The target is a transporter from Marinifilaceae.

Target sequence: MFKAKLMNRIIPLFFLFQFSISTSAVYSQNLDTLVDQVVQGSQITDMLLPLNYMQELAVENSPLLKFHDSEIIISKLKIRAEKRNWMSTLGFEASAKYGLFDNLIITEDLGTEQATSKTEQTRYSVGLFLKIPLNTVGDRTNVRQARAELEKRRYQKENSVKELRQLVIVQFNNVLKSNKSVEIRNKAFGFSNMQMISVEKDFVNGKINISEYTRVNDIKMNAELEFEKSKLELTMAIQILSEIVGKPVTTKN

Starting nanobody, numbered sequentially along the chain: EVQLVESGGGVVQPGGSLRLSCAASGFISRIQVMYWYRQAAGIERELIASIYKDGKIEYVDSVKGRFTISRDNSENTMYLQMNSLRAEDTGLYYCAAILKRDDDLDVLYWGQGTLVTVSS

The predicted pose of the binder on its target:
Amino acid sequence: MFKAKLMNRIIPLFFLFQFSISTSAVYSQNLDTLVDQVVQGSQITDMLLPLNYMQELAVENSPLLKFHDSEIIISKLKIRAEKRNWMSTLGFEASAKYGLFDNLIITEDLGTEQATSKTEQTRYSVGLFLKIPLNTVGDRTNVRQARAELEKRRYQKENSVKELRQLVIVQFNNVLKSNKSVEIRNKAFGFSNMQMISVEKDFVNGKINISEYTRVNDIKMNAELEFEKSKLELTMAIQILSEIVGKPVTTKN
Amino acid sequence: EVQLVESGGGVVQPGGSLRLSCAASGFISRIQVMYWYRQAAGIERELIASIYKDGKIEYVDSVKGRFTISRDNSENTMYLQMNSLRAEDTGLYYCAAILKRDDDLDVLYWGQGTLVTVSS
């Protein structure tokens, strides 16, 4: 029994891990297709969601903003509770008692015997009571504090929205910068390829030595490395933007 | 699948007015937001106005107070009323829409564009 319970807890954790890995792999393959289209000359802005829409999605999907909304709800309920606190000072009583009631006769002399009598009777009473504690009736500071707390929570949410919208702008611009880098590195690599074709022809015809061939080949290899790095940087920039937004930011049209 | 068809473009003098229309057809219930974009010669497309499914409206600063976006949900047509037109408003105006798909991907659709020329 104990081993079976442990295995049941492990299975759910493994399922969650598997789900996360599968999602990341599928999205990474789609980004490789997008990067290839950008290399072929497609405009990246035509393949991404509009910035304003991404900002709205980020706000909608943010767990932090959902947390702030919950705090605002709590603060509203606290205001309501503080406003209703006076109701504990007001009440209505109605009673009906039946039975034997002790009548205590107390004299002013301490040595006098106290006598009790018991009468069978029904006693009725109806009344309103009002207890007026000075801290509840005369001082509304708790209500004012609760209202100030609500306003504090509202401003905290507003600031978090502003920060999130700014973060989306920053990451969107990072995607644009990475795209420009891919464009520039692609041109540099293309030029180095053309140069290498010429140098290979000259090497085969005996016009240049292996030292000169090797130096041009090293330039080409470096240009290729920088181009491949730029593609990976673009992929990473788009992935970071998608994580901030809370869903894929790529579009097919 | 949504098709967007713009109309209402033309030639107008400075200070004049035009009303652009964008008729949407297809799976219109999935449209989350509709946009107007403007593209002047040699410049990238610029978002100028947006209208969300819940009725929220946003404008770029250069057109605030001059342009009015509206949407007729019964006809699935978005309008852009352009008043006090200036020479810098000349360009190709595009309608765009975002649809939410069931597979968690949002799809952006474009219209073909309609030309607006503001000249003396």

All structures and binding outcomes here are computed predictions, and none has been measured.

## Trial 1: Glu58 and Ile98

What happens when the binder's Glu58 changes to Asp in CDR2 and Ile98 to Leu in CDR3?

Prediction: The pair is expected to reduce affinity, so the starting design stays. Glu58 lay near the target's like-charged Glu56, while Ile98 rested against target Pro50 and Tyr53. The variant cannot be placed reliably on the target, leaving the cause unclear.

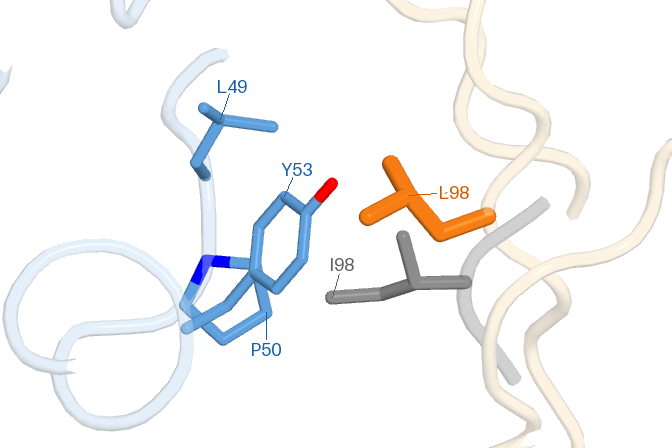
Ile98 to Leu, with the old side chain gray, the new one orange, and target Leu49, Pro50 and Tyr53 blue. In every panel, a dashed line is a polar contact in that particular model; only those that persist from model to model count as bonds in the text.

## Trial 2: Tyr35 and Ile98

What if Ile98 to Leu comes with Tyr35 to Glu in CDR1?

Prediction: This variant comes out behind the start in the prediction. Its binding position is uncertain, but Glu may be a poor substitute for the ring that lay against the target's nonpolar Pro50. Either change could be responsible.

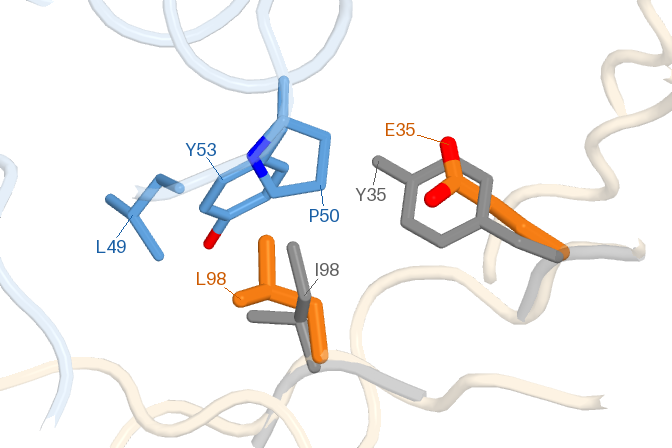
Ile98 to Leu and Tyr35 to Glu, overlaid on the earlier design's pose beside target Leu49, Pro50 and Tyr53.

## Trial 3: Ile98

How does Ile98 to Val fare alone?

Prediction: It is predicted to improve binding greatly and becomes the best design so far. Val keeps the contacts with target Pro50 and Tyr53, while binder Leu105 gains packing against target Tyr27, and binder Asp106 against target Lys247. Val branches like Ile but is one carbon smaller, which may let CDR3 settle closer.

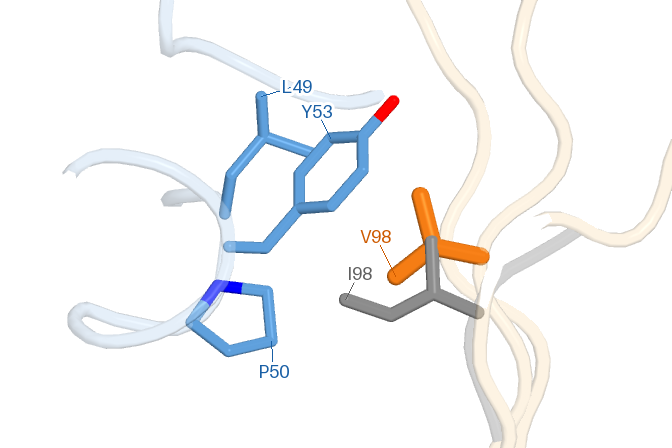
Ile98 to Val beside target Leu49, Pro50 and Tyr53.

## Trial 4: Asp104 and Asp106

With Val98 carried forward, what do Asp104 to Glu and Asp106 to Gln do in CDR3?

Prediction: They are expected to reduce affinity and are not kept. Gln106 still touches target Leu49 and hydrogen-bonds to Tyr53, but loses the salt bridge to Lys247 and the backbone hydrogen bond with Thr251. Binder residue 104 switches its salt bridge from target Lys252 to Lys247, apparently without making up the difference.

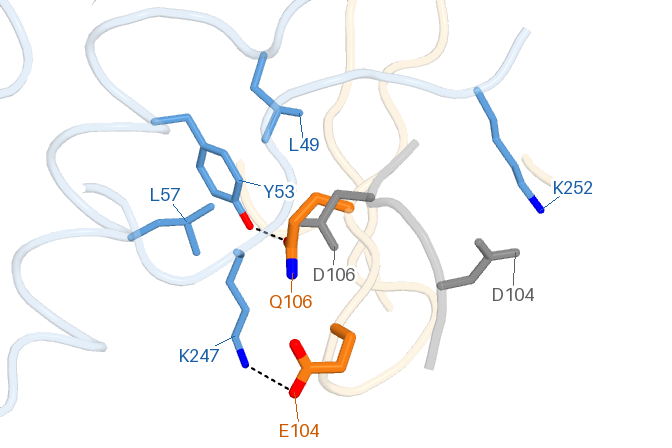
Asp106 to Gln and Asp104 to Glu, with target Tyr53, Lys247 and Lys252.

## Trial 5: Tyr35

Does changing Tyr35 to Leu matter?

Prediction: Expected affinity is about the same, and Tyr35 stays. Leu also leans on target Pro50, suggesting that a sizeable hydrophobic side chain can serve here without an aromatic ring.

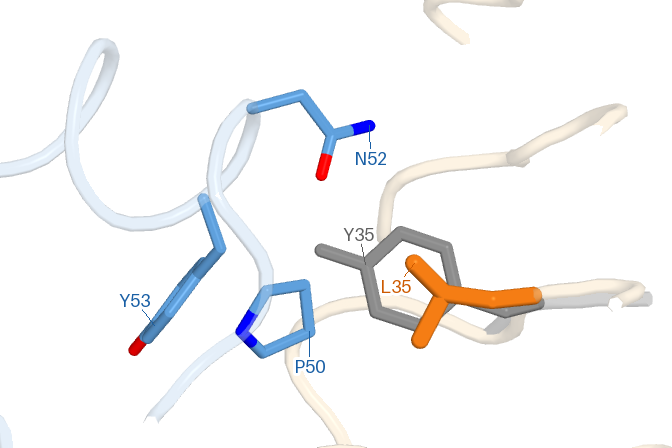
Tyr35 to Leu near target Pro50, Asn52 and Tyr53.

## Trial 6: Asp106

What about Asp106 to Glu, which lengthens the side chain at the same charge?

Prediction: The change is predicted to impair binding. Glu retains the bonds to target Tyr53 and Lys247 and reaches Leu57, but loses the packing against Lys247 and the backbone hydrogen bond with Thr251. Binder Lys100 also loses its salt bridge to target Glu60. Asp's short reach seems to suit this site, and it stays.

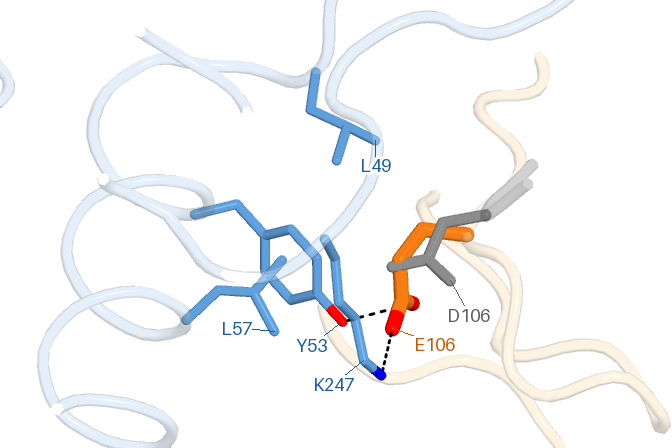
Asp106 to Glu among target Leu49, Tyr53, Leu57 and Lys247.

## Trial 7: Tyr35 and Arg101

What follows from Tyr35 to Glu together with Arg101 to Asp in CDR3?

Prediction: The variant comes out far behind the best design so far. Tyr35 touched target Pro50, and Arg101 formed a backbone hydrogen bond with target Lys247. Both contacts may suffer, but no dependable model of the complex shows what replaces them.

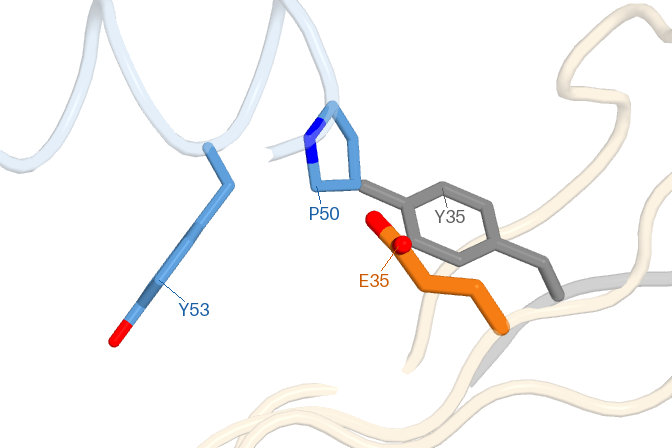
Tyr35 to Glu beside target Pro50 and Tyr53.

## Trial 8: Arg101 and Leu105

How does CDR3 respond to Arg101 to Phe and Leu105 to Ile?

Prediction: Affinity is expected to fall sharply, so neither is kept. Leu105 nestled against target Tyr27, Pro248 and Lys252, where Ile's different branching might fit poorly, and Phe101 might disturb the loop near target Lys247. The binder's placement is too uncertain to tell.

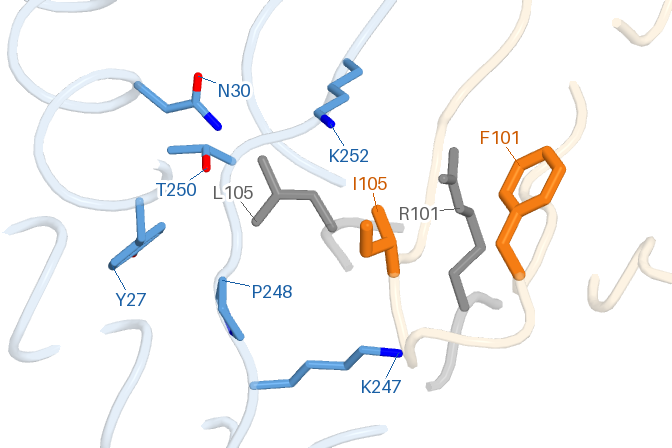
Leu105 to Ile and Arg101 to Phe, overlaid on the earlier design's pose near target Tyr27, Lys247, Pro248 and Lys252.

## Trial 9: Tyr52 and Asp102

What is the effect of Tyr52 to His in CDR2 with Asp102 to Thr in CDR3?

Prediction: Together they are predicted to impair binding and are dropped. His52 hydrogen-bonds to target Glu56, where Tyr had packed. Asp102 only grazed target Lys247, and Thr finds no lasting partner. Binder Lys100 and Leu105 also lose hold of target Glu60 and Tyr27, so the losses may outweigh the new bond.

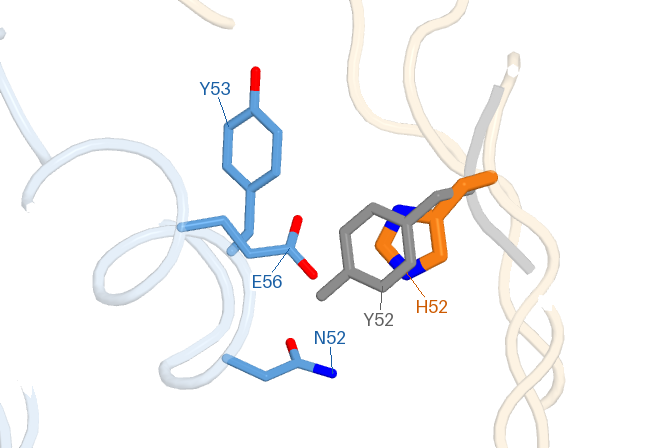
Tyr52 to His with target Asn52, Tyr53 and Glu56.

## Trial 10: Arg101

What does Arg101 to Asp do by itself?

Prediction: It is expected to reduce affinity. An acid might seem suited to the target's nearby lysines, yet Asp makes no stable contact, and the backbone hydrogen bond with Lys247 disappears. Binder Lys100 parts from target Glu60, and binder Leu105 from target Tyr27 and Pro248, suggesting that Arg101 helps shape the loop.

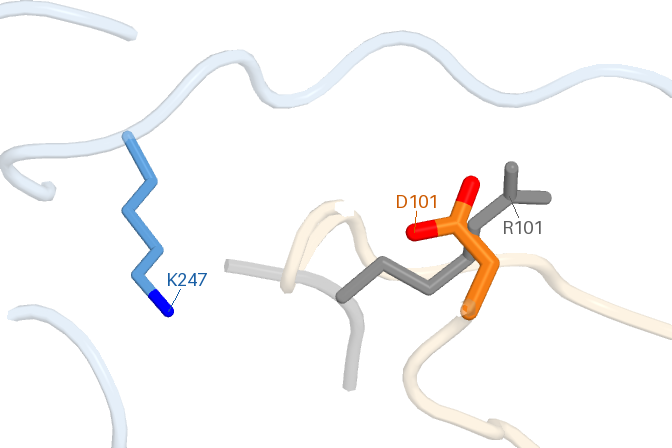
Arg101 to Asp near target Lys247.

## Trial 11: Arg101

How does the longer acid fare, with Arg101 to Glu?

Prediction: This too comes out behind the best design so far, and Arg101 stays. Glu merely brushes target Lys252, and the same loop contacts vanish as with Asp. Extra length does not appear to offset the charge reversal.

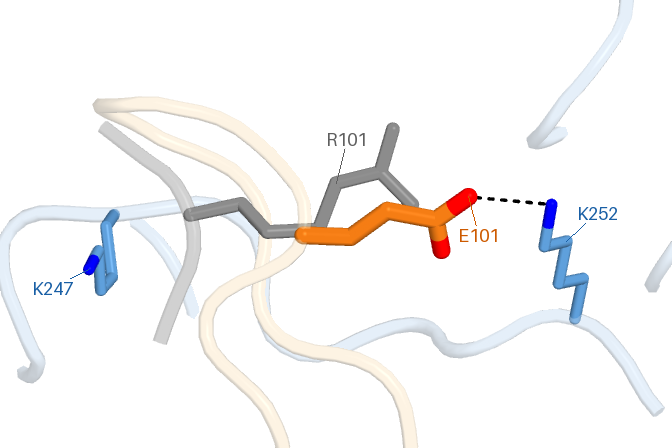
Arg101 to Glu near target Lys247 and Lys252.

## Trial 12: Tyr35 and Arg101

What happens with smaller residues, Tyr35 to Gly and Arg101 to Ser?

Prediction: The pair is predicted to impair binding severely and is set aside. Gly has no side chain to cover target Pro50, Ser101 lacks the backbone bond with target Lys247, and binder Asp106 stops packing against target Tyr53 and Lys247. New CDR2 contacts with target Asn52 and Tyr53 suggest that the binder shifts.

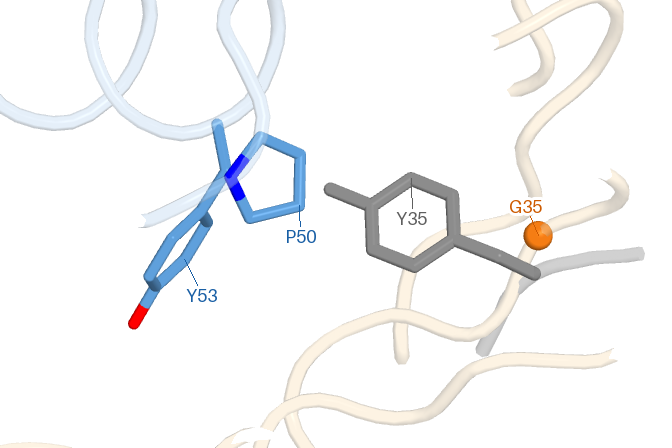
Tyr35 to Gly beside target Pro50 and Tyr53.

## Trial 13: Asp102 and Asp106

What if two CDR3 acids become neutral, Asp102 to Leu and Asp106 to Thr?

Prediction: The variant falls far behind in the prediction, so both acids remain. No reliable bound arrangement emerges. Asp106 engaged target Leu49, Tyr53, Lys247 and Thr251, whereas Asp102 hardly met the target, making Asp106 the likelier cause, although this trial cannot separate them.

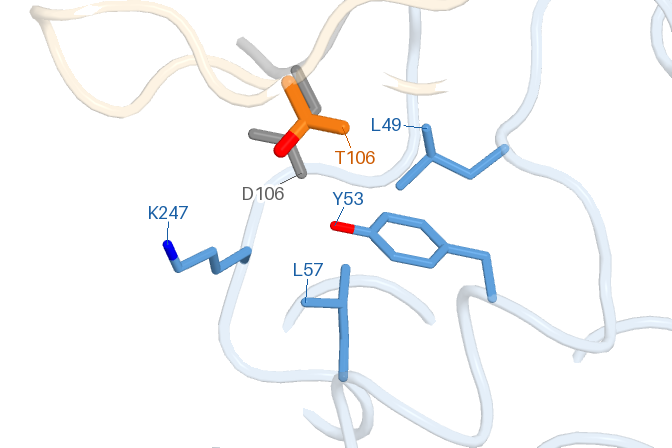
Asp106 to Thr among target Leu49, Tyr53, Leu57 and Lys247.

## Trial 14: Leu108

How does Leu108 to Phe, near the end of CDR3, affect the design?

Prediction: It is expected to reduce affinity greatly, and Leu108 stays. Leu fitted against target Pro50 and Thr251, with a backbone hydrogen bond to the latter. A rigid, larger ring may crowd this spot, though the variant gives no trustworthy structure to confirm that.

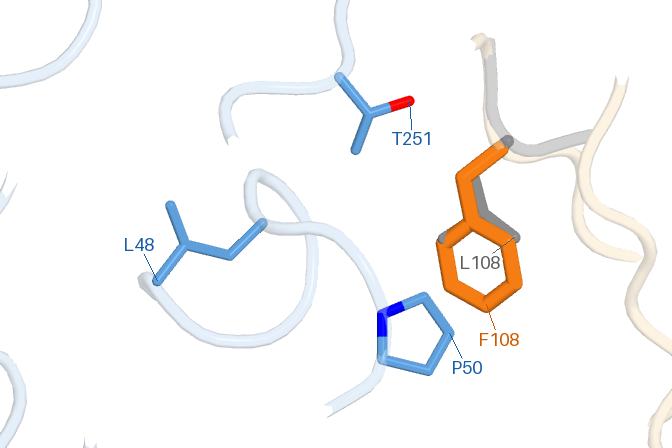
Leu108 to Phe with target Leu48, Pro50 and Thr251.

## Trial 15: Tyr52 and Lys56

What do Tyr52 to Trp and Lys56 to Arg do in CDR2?

Prediction: They are expected to enhance affinity, and both are kept. Where Tyr touched only target Glu56, Trp also spreads across Asn52 and Tyr53. Arg56 preserves the salt bridge to target Glu56 without Lys56's close approach to the positive target Arg165, and binder Glu58 no longer sits near target Glu56. Broader packing and less repulsion may both contribute, but neither change was tried alone.

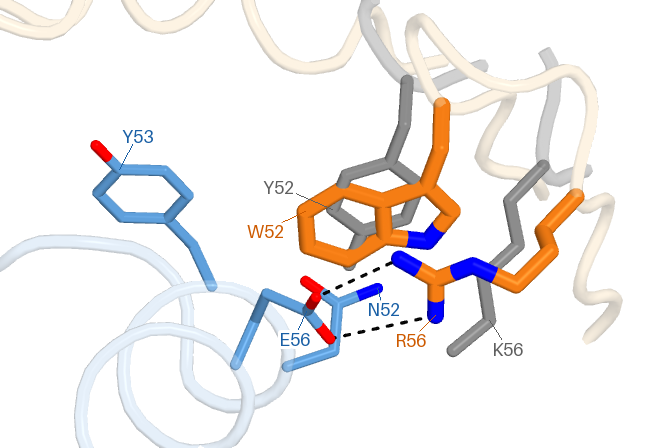
Tyr52 to Trp and Lys56 to Arg beside target Asn52, Tyr53 and Glu56.

## What this target wants

The best design overall combines Ile98 to Val, Tyr52 to Trp and Lys56 to Arg. It comes out far ahead of the start in the prediction, with moderate confidence in its modelled interface.

Final sequence: EVQLVESGGGVVQPGGSLRLSCAASGFISRIQVMYWYRQAAGIERELIASIWKDGRIEYVDSVKGRFTISRDNSENTMYLQMNSLRAEDTGLYYCAAVLKRDDDLDVLYWGQGTLVTVSS

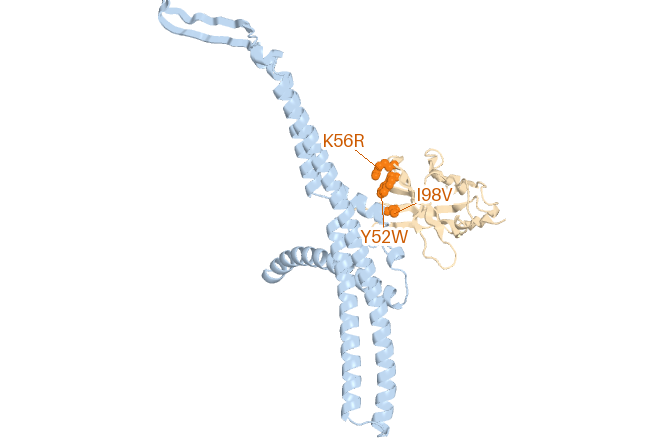
The whole final complex, with the target pale blue, the binder pale orange and the side chains that differ from the start as orange spheres.

The predictions favor snug hydrophobic packing around target Pro50 and Tyr53, supplied by the binder's compact Val98, Leu108, and Tyr or Leu at position 35. In CDR2, they favor the broad ring of Trp52 together with a positive Arg56 facing target Glu56.

CDR3 carries most of the modelled interface. It does best with the short acid Asp106 linking target Tyr53 and Lys247, Leu105 against target Tyr27 and Pro248, Lys100 paired with target Glu60, and Arg101 apparently supporting the loop.

The predictions argue against an acid at binder position 101, a longer acid at 106 and Phe at 108. Leu at 98, Glu or Gly at 35, and neutral residues at 106 also look unfavorable, though each appeared only alongside another change.